The target was the bacterial RNA-binding protein KhpA.

Target sequence (residues cited without a prefix): MKPLLEHMVKALVDHPDEIQVKEVIEGQTLRLQLFVHTDDIGKVIGKQGKTARAIRTVLSAAPSPHKRVQLDIME

Starting antibody Fv (heavy chain H: and light chain L:, each numbered sequentially): VH: QVQLVQSGAEVKKPGSSVKVSCKASGYTFTSYLIHWVRQAPGQGLEWIGVIYPKDYSTAYNQKFKGRATITADKSTSTAYMELSSLRSEDTAVYYCARRDYSRYPRERYEVVWGQGTLVTVSS VL: QIQLTQSPSSLSASVGDRVTITCSASSSMLYMYWYQQKPGKAPKAWIYKTSNLASGVPSRFSGSGSGTDYTLTISSLQPEDFATYYCQQSDLTTSTFGGGTKVEIK

Predicted complex (target, then binder):
């Protein structure tokens, strides 16, 4: 899940070397914490949150041993 | 010094719209998110949404999707929140806020709030 | 969507008392943010990322927690601590506030 998220976000941003993804497992939930360069915040959000929603949709559709995958887009 | 100055109080009838302004100064307007939060009399804080002024990307609390529109004007360093189809339950103080980034440890962390704009919706 | 439940909704305590406010999330969080608000004023950032004090916040305040359960603690309540305290979860695309905890000085 972490490599999938990193791959998607690196294609969206101007500063791919500033991306940081942390994984936290809590019960049957995998939480992915995404940090990006501040200049790239809008590229991850998108208009009306559409880009962020698309990323979450891909993550939820991907095969996972966890019952839930959640994405936190961190400031 | 960072400052957010909001437009004045408004009295509105049900079914109308209101547009609140938030003028930023003392920092690079395009570098920080602007959040909108409201508080009904005697009630708690409720997040409405956010804008990134650099590219106008936005996100909304689902409760307000379809009624709230958040915009910004880079040339005047001003953010706006418009709420349509007003009801009496929309009577509240509306705030804009700029939050410091906290990815790395900081010696100083603050959130700058506008002074608030009272919107009263009465029949 | 994530719901935050603060407890208690209000409390009264004496100067010098230790006060603890809790914030429970409907799902696991990474960080919790806290705000202080006095009547008639905008909220102020108080604690960020669970345990870090915002600018100007006295050291008698502390924050802790993980997962679904977070606390704000005042080690020795002072008269100027009369306020309502709100917890907040937030990422770049969503945010939720707790219902608030009103702290009154006896």
């Amino acid at each position: 899940m972490k490599p999938l998220l990193e791959h998607m976000v690196k294609a969206l941003v101007d500063h791919p070397d500033e991306i940081q993804v942390k994984e936290v497992i809590e019960g049957q939930t995998l939480r992915l914490q995404l940090f990006v360069h501040t200049d790239d915040i809008g590229k991850v959000i998108g208009k009306q949150g559409k880009t962020a929603r698309a990323i979450r949709t891909v993550l939820s559709a991907a095969p996972s041993p966890h019952k839930r995958v959640q994405l936190d887009i961190m400031e | 010094q960072v400052q957010l100055v909001q437009s004045g109080a408004e009295v509105k009838k049900p079914g109308s719209s209101v547009k609140v302004s938030c003028k930023a100064s003392g920092y690079t307007f395009t570098s920080y998110l602007i959040h909108w939060v409201r508080q009904a009399p005697g009630q708690g804080l409720e997040w409405i949404g956010v804008i990134y002024p650099k590219d106008y990307s936005t996100a909304y609390n689902q409760k307000f999707k379809g009624r709230a529109t958040i915009t910004a004007d880079k040339s005047t360093s001003t953010a706006y929140m418009e709420l349509s189809s007003l009801r009496s339950e929309d009577t509240a103080v509306y705030y804009c806020a700029r939050r410091d980034y906290s990815r790395y440890p900081r010696e100083r962390y603050e959130v700058v709030w506008g002074q608030g704009t009272l919107v009263t919706v009465s029949s | 969507q994530i719901q935050l439940t603060q407890s208690p909704s209000s409390l009264s305590a004496s100067v010098g008392d230790r006060v603890t406010i809790t914030c429970s999330a409907s799902s696991s969080m990474l960080y919790m943010y806290w705000y202080q608000q006095k009547p008639g004023k905008a909220p102020k950032a108080w604690i960020y990322k669970t345990s870090n004090l915002a600018s100007g916040v006295p050291s008698r305040f502390s924050g802790s927690g993980s997962g679904t359960d977070y606390t704000l603690t005042i080690s020795s309540l002072q008269p100027e601590d009369f306020a309502t305290y709100y917890c907040q979860q937030s990422d770049l695309t969503t945010s939720t506030f707790g219902g608030g905890t009103k702290v009154e000085i006896k």

All structures and effects of sequence changes were predicted by computation, not measured.

## Mutant 1: H:Arg99

Swapping H:arginine 99 to asparagine replaced a CDR-H3 residue that formed a salt bridge with target Glu75. The binder bearing this swap was predicted to engage the target far less tightly than the parent sequence, here the starting design. No reliable complex emerged. The short, neutral amide probably could not stand in for arginine's charge.

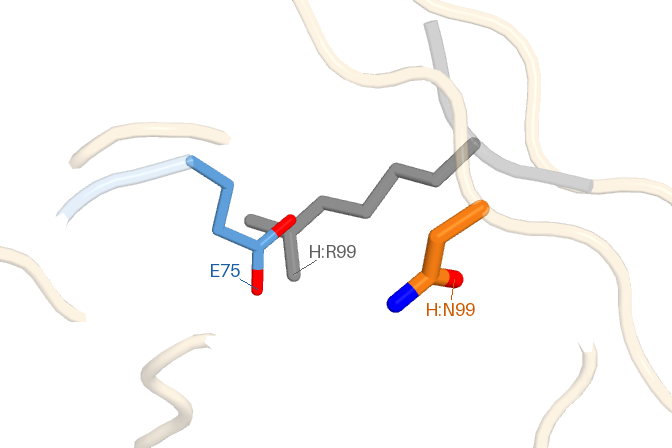
H:arginine 99 to asparagine beside Glu75, with the old side chain gray, the new one orange and the target blue. Here and below, any dashes link polar atoms that lie close in one sampled model; only those that persist from model to model count as bonds in the text.

## Mutant 2: H:Tyr52

In CDR-H2, H:tyrosine 52 was changed to arginine. The tyrosine had hydrogen-bonded to the Thr38 backbone and rested against Ile41 and Gly42. The mutant's modelled grip loosened sharply, and its placement was uncertain. A flexible, charged chain presumably suited this nonpolar patch less than a flat ring.

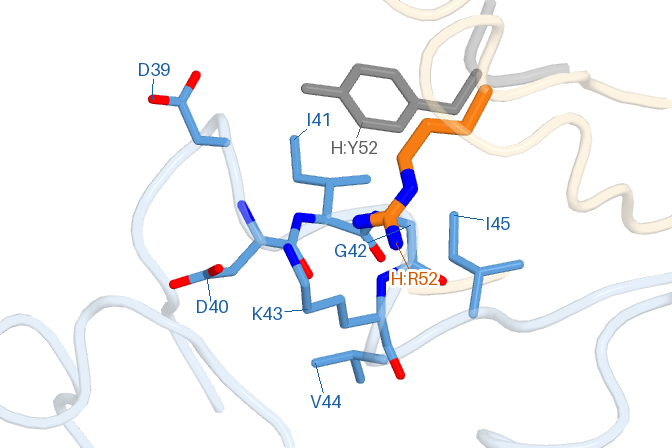
H:tyrosine 52 to arginine, overlaid on the parent pose near Ile41 and Gly42.

## Mutant 3: H:Tyr101

The swap of H:tyrosine 101 to asparagine altered a CDR-H3 residue lying against Thr38, Ile41 and Glu75. Modelled against the target, the mutant showed a large loss in affinity. Its contacts could not be assigned, but asparagine was probably too small and polar to cover the same surface.

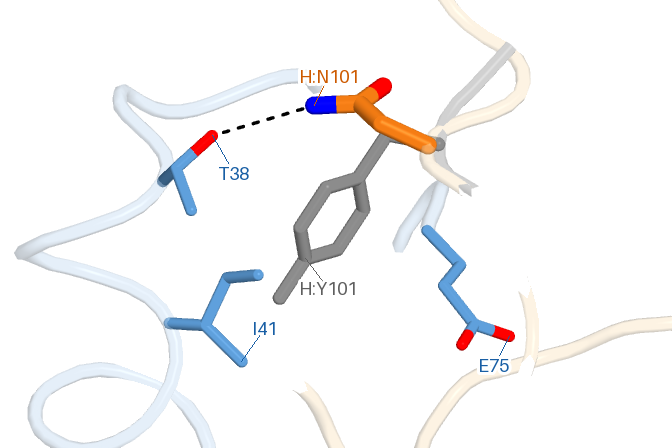
H:tyrosine 101 to asparagine, with Thr38, Ile41 and Glu75.

## Mutant 4: H:Tyr104

Changing H:tyrosine 104 to glycine removed a side chain that only grazed Glu18. Carrying this swap, the binder was expected to bind far worse than the parent sequence, and it had no well-defined position. So faint a contact did not explain the result; glycine may have made CDR-H3 too flexible.

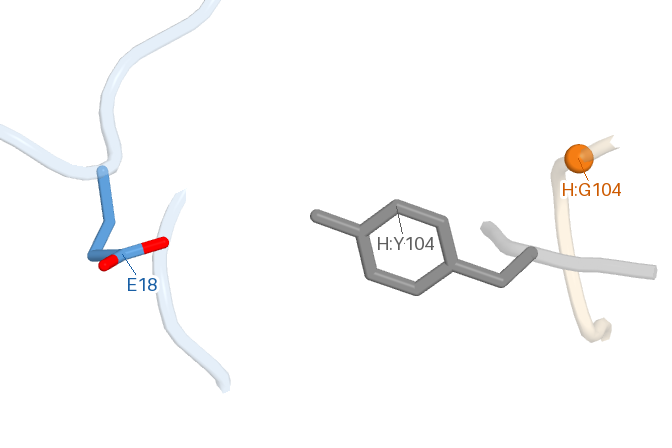
H:tyrosine 104 to glycine, beside Glu18.

## Mutant 5: H:His35

In CDR-H1, H:histidine 35, which hydrogen-bonded to Glu75, was swapped to tyrosine. With this change engineered in, the target was predicted to find the binder a much looser partner. No trustworthy arrangement resulted. The longer tyrosine may have crowded the space around Glu75.

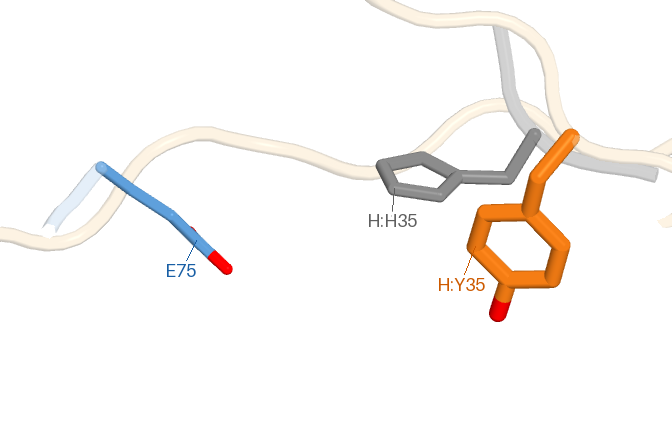
H:histidine 35 to tyrosine, beside Glu75.

## Mutant 6: L:Leu92

In CDR-L3, L:leucine 92 was changed to tyrosine. The leucine had nestled among Ile41, Ile45, Ile73, Met74 and Glu75, its backbone hydrogen-bonded to that of Ile73. The binder bearing tyrosine was computed to engage the target much less tightly than the parent sequence. It could not be placed reliably, perhaps because the hydrophobic site had no room for a long ring with a polar tip.

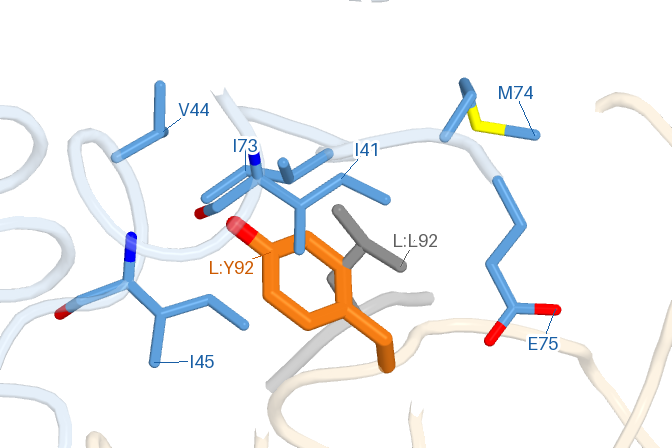
L:leucine 92 to tyrosine, overlaid on the parent pose among Ile41, Ile45 and Ile73.

## Mutant 7: H:Ser102

Swapping H:serine 102 to arginine enlarged a CDR-H3 residue that just brushed Glu75. The predicted grip loosened greatly, leaving no credible binding geometry. The nearby acid did not guarantee a salt bridge, and arginine's bulk may have disturbed the loop.

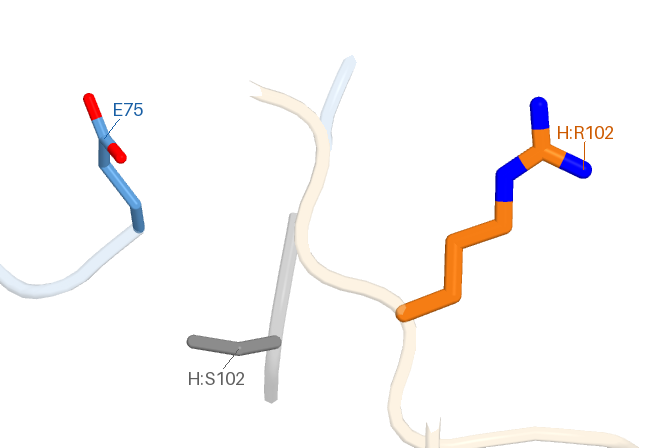
H:serine 102 to arginine, overlaid on the parent pose near Glu75.

## Mutant 8: H:Tyr101

Next, H:tyrosine 101 was changed to glutamate, replacing the ring that covered Thr38, Ile41 and Glu75. The computed result was a large loss in affinity, with no dependable structure. As with asparagine, lost ring packing was a likely cause, possibly compounded by repulsion from Glu75.

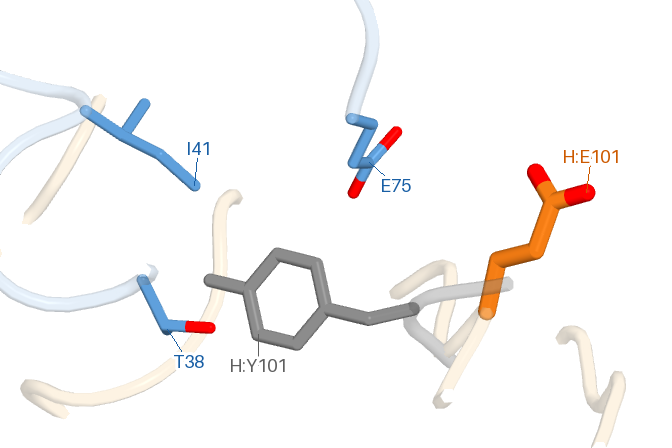
H:tyrosine 101 to glutamate, with Thr38, Ile41 and Glu75.

## Mutant 9: H:Asp55

The swap of H:aspartate 55 to arginine reversed the charge of a CDR-H2 residue touching Gly42. Carrying arginine, the binder was predicted to bind much worse than the parent sequence. Its contacts were unresolved, though a long cation may have been unwelcome near target Lys43.

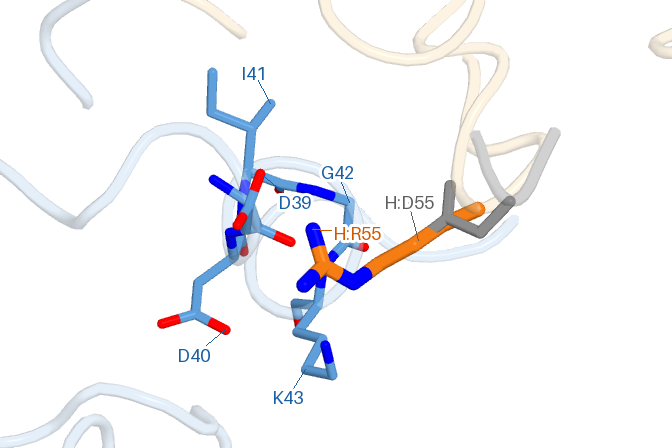
H:aspartate 55 to arginine, overlaid on the parent pose near Gly42 and Lys43.

## Mutant 10: H:Arg103

In CDR-H3, H:arginine 103 was swapped to proline. The arginine had hydrogen-bonded to the Glu18 backbone and leaned on Phe35. The target was expected to find this mutant a far looser partner, and no clear docking emerged. Proline probably surrendered those interactions and may also have bent the loop.

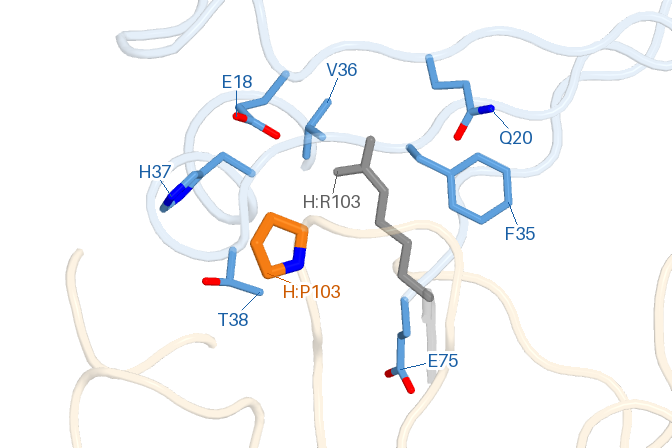
H:arginine 103 to proline, overlaid on the parent pose near Glu18 and Phe35.

## Mutant 11: H:Thr58

Changing H:threonine 58 to serine removed a methyl group in CDR-H2. The threonine had made backbone-to-backbone hydrogen bonds with Gln48 and Gly49, and its side chain bonded to the Gln48 backbone. The binder bearing serine was predicted to engage the target more tightly than the parent sequence. Serine kept these bonds and added a backbone bond to Gly46, suggesting that an unbranched residue let the chains pair more closely. This mutant became the parent sequence.

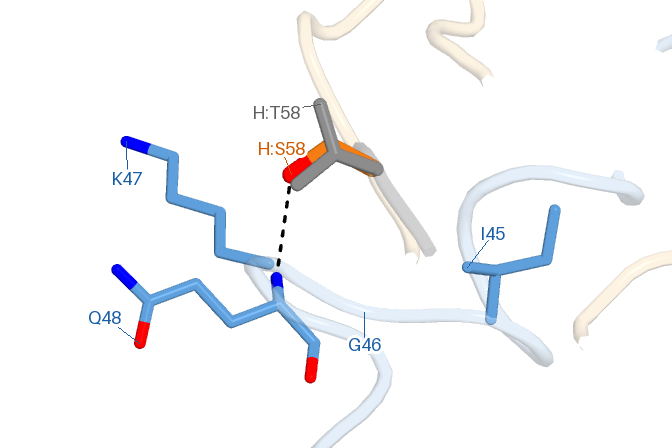
H:threonine 58 to serine, with Gly46, Lys47 and Gln48.

## Mutant 12: L:Leu92

Swapping L:leucine 92 to glutamate placed an acid where leucine had met Ile41, Ile45, Ile73, Met74 and Glu75. The modelled grip loosened severely, and no convincing complex formed. Burying a charge among nonpolar side chains was probably costly. Together with the tyrosine mutant, this suggested a site suited to a medium-sized aliphatic residue.

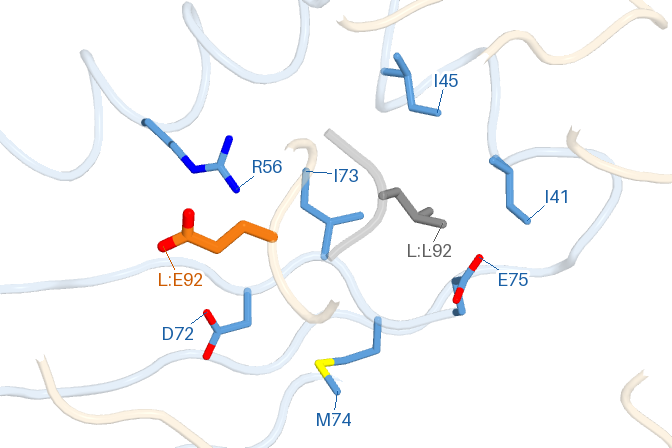
L:leucine 92 to glutamate, overlaid on the parent pose among Ile45, Ile73 and Glu75.

## Mutant 13: H:Tyr101

Here H:tyrosine 101 was changed to glutamine, exchanging the ring against Thr38, Ile41 and Glu75 for a neutral amide. Modelled against the target, the mutant showed a loss in affinity. Glutamine merely skimmed Glu75, and L:Asp91 lost its packing against Ile73. Although milder than asparagine or glutamate, it too apparently lacked the ring's broad surface.

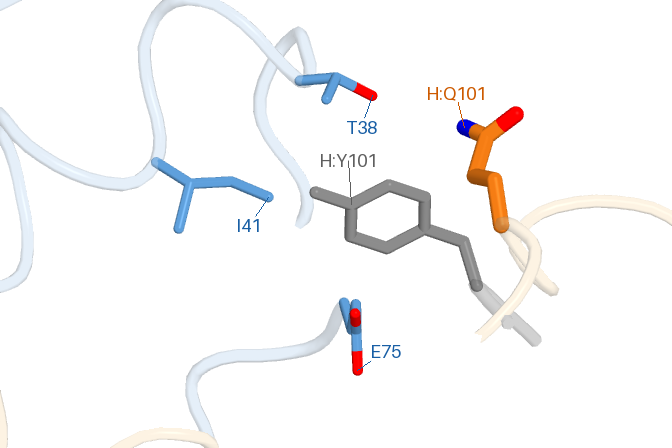
H:tyrosine 101 to glutamine, with Thr38, Ile41 and Glu75.

## Mutant 14: L:Leu30

In CDR-L1, L:leucine 30, which rested on Gln33 in the parent sequence, was swapped to tryptophan. Carrying tryptophan, the binder was predicted to bind far better. The indole spread across Lys22, Glu23, Val24, Arg31, Leu32, Gln33 and Asp72, and its broad face probably covered strand surface that leucine could not reach.

Elsewhere, H:Lys54 settled against Asp39, L:Ser28 against Arg31, and H:Arg103 regained its hydrogen bond to the Glu18 backbone. Packing was lost between L:Asp91 and Ile73 and between L:Leu92 and Ile41. The swap joined H:Ser58 in the parent sequence.

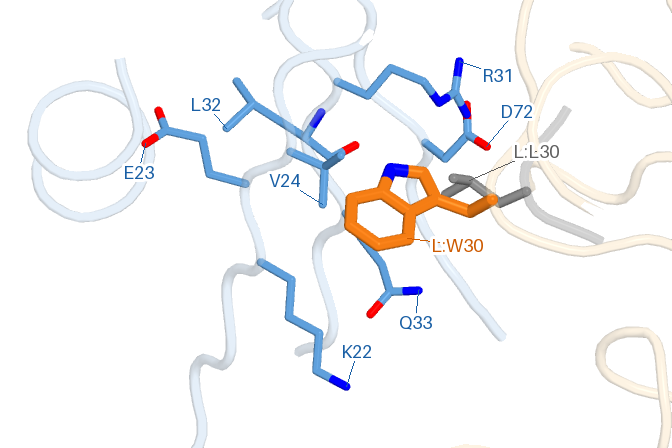
L:leucine 30 to tryptophan, with Lys22, Val24, Arg31, Gln33 and Asp72.

## Mutant 15: L:Asp91

In CDR-L3, L:aspartate 91 was changed to phenylalanine. The aspartate had formed a salt bridge with Arg56 and a hydrogen bond to the Ile73 backbone, while lying against the like-charged Asp72. The target was predicted to find this mutant a looser partner.

Phenylalanine lay against Asp72 and Met74. L:Trp30 gained contacts with those same residues and L:Leu92 traded Met74 for Ile41, while L:Tyr31 lost a hydrogen bond to Gln33 and H:Lys54 its packing on Asp39. The aspartate's polar bonds seemingly outweighed both the new packing and any relief from repulsion.

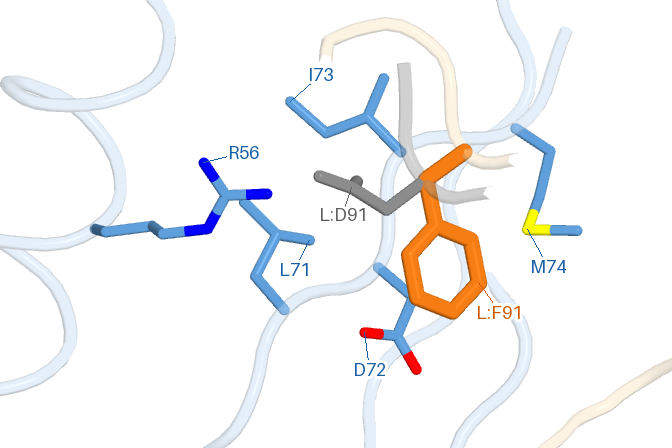
L:aspartate 91 to phenylalanine, with Arg56, Asp72, Ile73 and Met74.

## Mutant 16: L:Trp30

Swapping L:tryptophan 30 to glutamine replaced the indole that spanned the strands around Val24, Gln33 and Asp72. The binder bearing glutamine was expected to engage the target far less tightly than the parent sequence. Glutamine reached only Gln33. L:Asp91 and L:Leu92 recovered packing, but H:Lys54, L:Ser28 and L:Tyr31 each lost contacts. Like leucine, glutamine was probably too small for this surface.

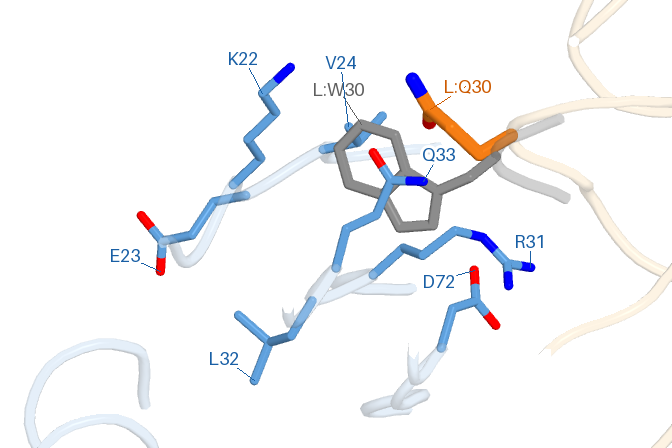
L:tryptophan 30 to glutamine, with Val24, Arg31, Gln33 and Asp72.

## Mutant 17: L:Ser90

The swap of L:serine 90 to phenylalanine enlarged a CDR-L3 residue in marginal contact with Ile73. The mutant's computed grip loosened. The ring met Met74, and H:Arg103, L:Trp30 and L:Asp91 gained contacts. However, Glu75 lost its hydrogen bond from H:His35 and its packing with H:Leu33, and H:Lys54 no longer rested on Asp39. The added bulk may have unsettled the heavy chain's hold on Glu75.

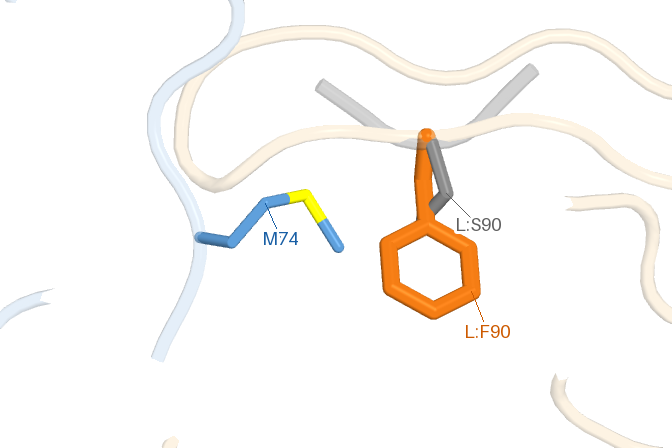
L:serine 90 to phenylalanine, beside Met74.

## Mutant 18: H:Ser57

Changing H:serine 57 to alanine removed a hydroxyl from a CDR-H2 residue set against Gly42, Ile45 and Gly46. Carrying alanine, the binder was predicted to bind better than the parent sequence, and the swap was kept. The contacts were unchanged and so did not explain the gain; a methyl group may simply have been easier to bury on this nonpolar patch.

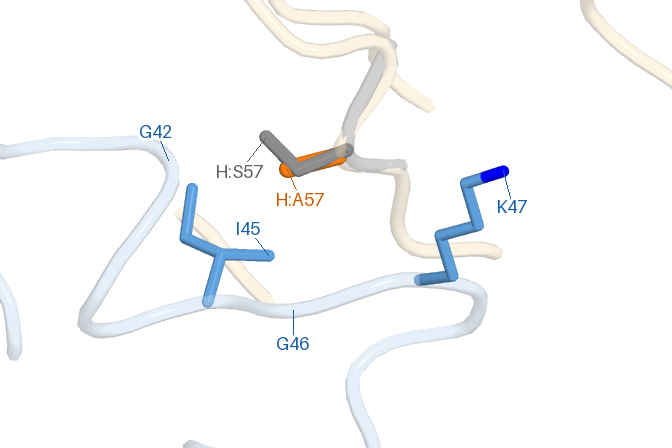
H:serine 57 to alanine, with Gly42, Ile45 and Gly46.

## What the predictions favored

The best design combined H:Ala57, H:Ser58 and L:Trp30, and was predicted to bind far better than the start, with a confidently modelled interface.

Final sequence: VH: QVQLVQSGAEVKKPGSSVKVSCKASGYTFTSYLIHWVRQAPGQGLEWIGVIYPKDYASAYNQKFKGRATITADKSTSTAYMELSSLRSEDTAVYYCARRDYSRYPRERYEVVWGQGTLVTVSS VL: QIQLTQSPSSLSASVGDRVTITCSASSSMWYMYWYQQKPGKAPKAWIYKTSNLASGVPSRFSGSGSGTDYTLTISSLQPEDFATYYCQQSDLTTSTFGGGTKVEIK

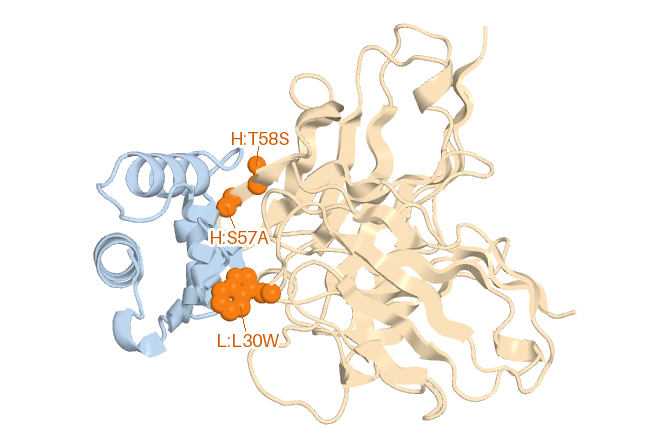
The final complex, with the target pale blue, the binder pale orange and side chains that differ from the start as orange spheres.

The predictions favored a broad aromatic, L:Trp30, across the target's strands, and a medium aliphatic, L:Leu92, against Ile45 and Ile73. They preferred the rings of H:Tyr52 and H:Tyr101 around Thr38 and Ile41, and small residues, H:Ala57 and H:Ser58, along the stretch from Gly42 to Gly49. The favored polar anchors were H:Arg99 and H:His35 at Glu75, L:Asp91 at Arg56, and H:Arg103 at the Glu18 backbone.

They disfavored trading these rings or anchors away, putting a charge or tyrosine in place of L:Leu92, and placing arginine at H:Asp55. Even lightly contacting positions were sensitive: added bulk at H:Ser102 or L:Ser90, and glycine in place of H:Tyr104, all weakened predicted binding.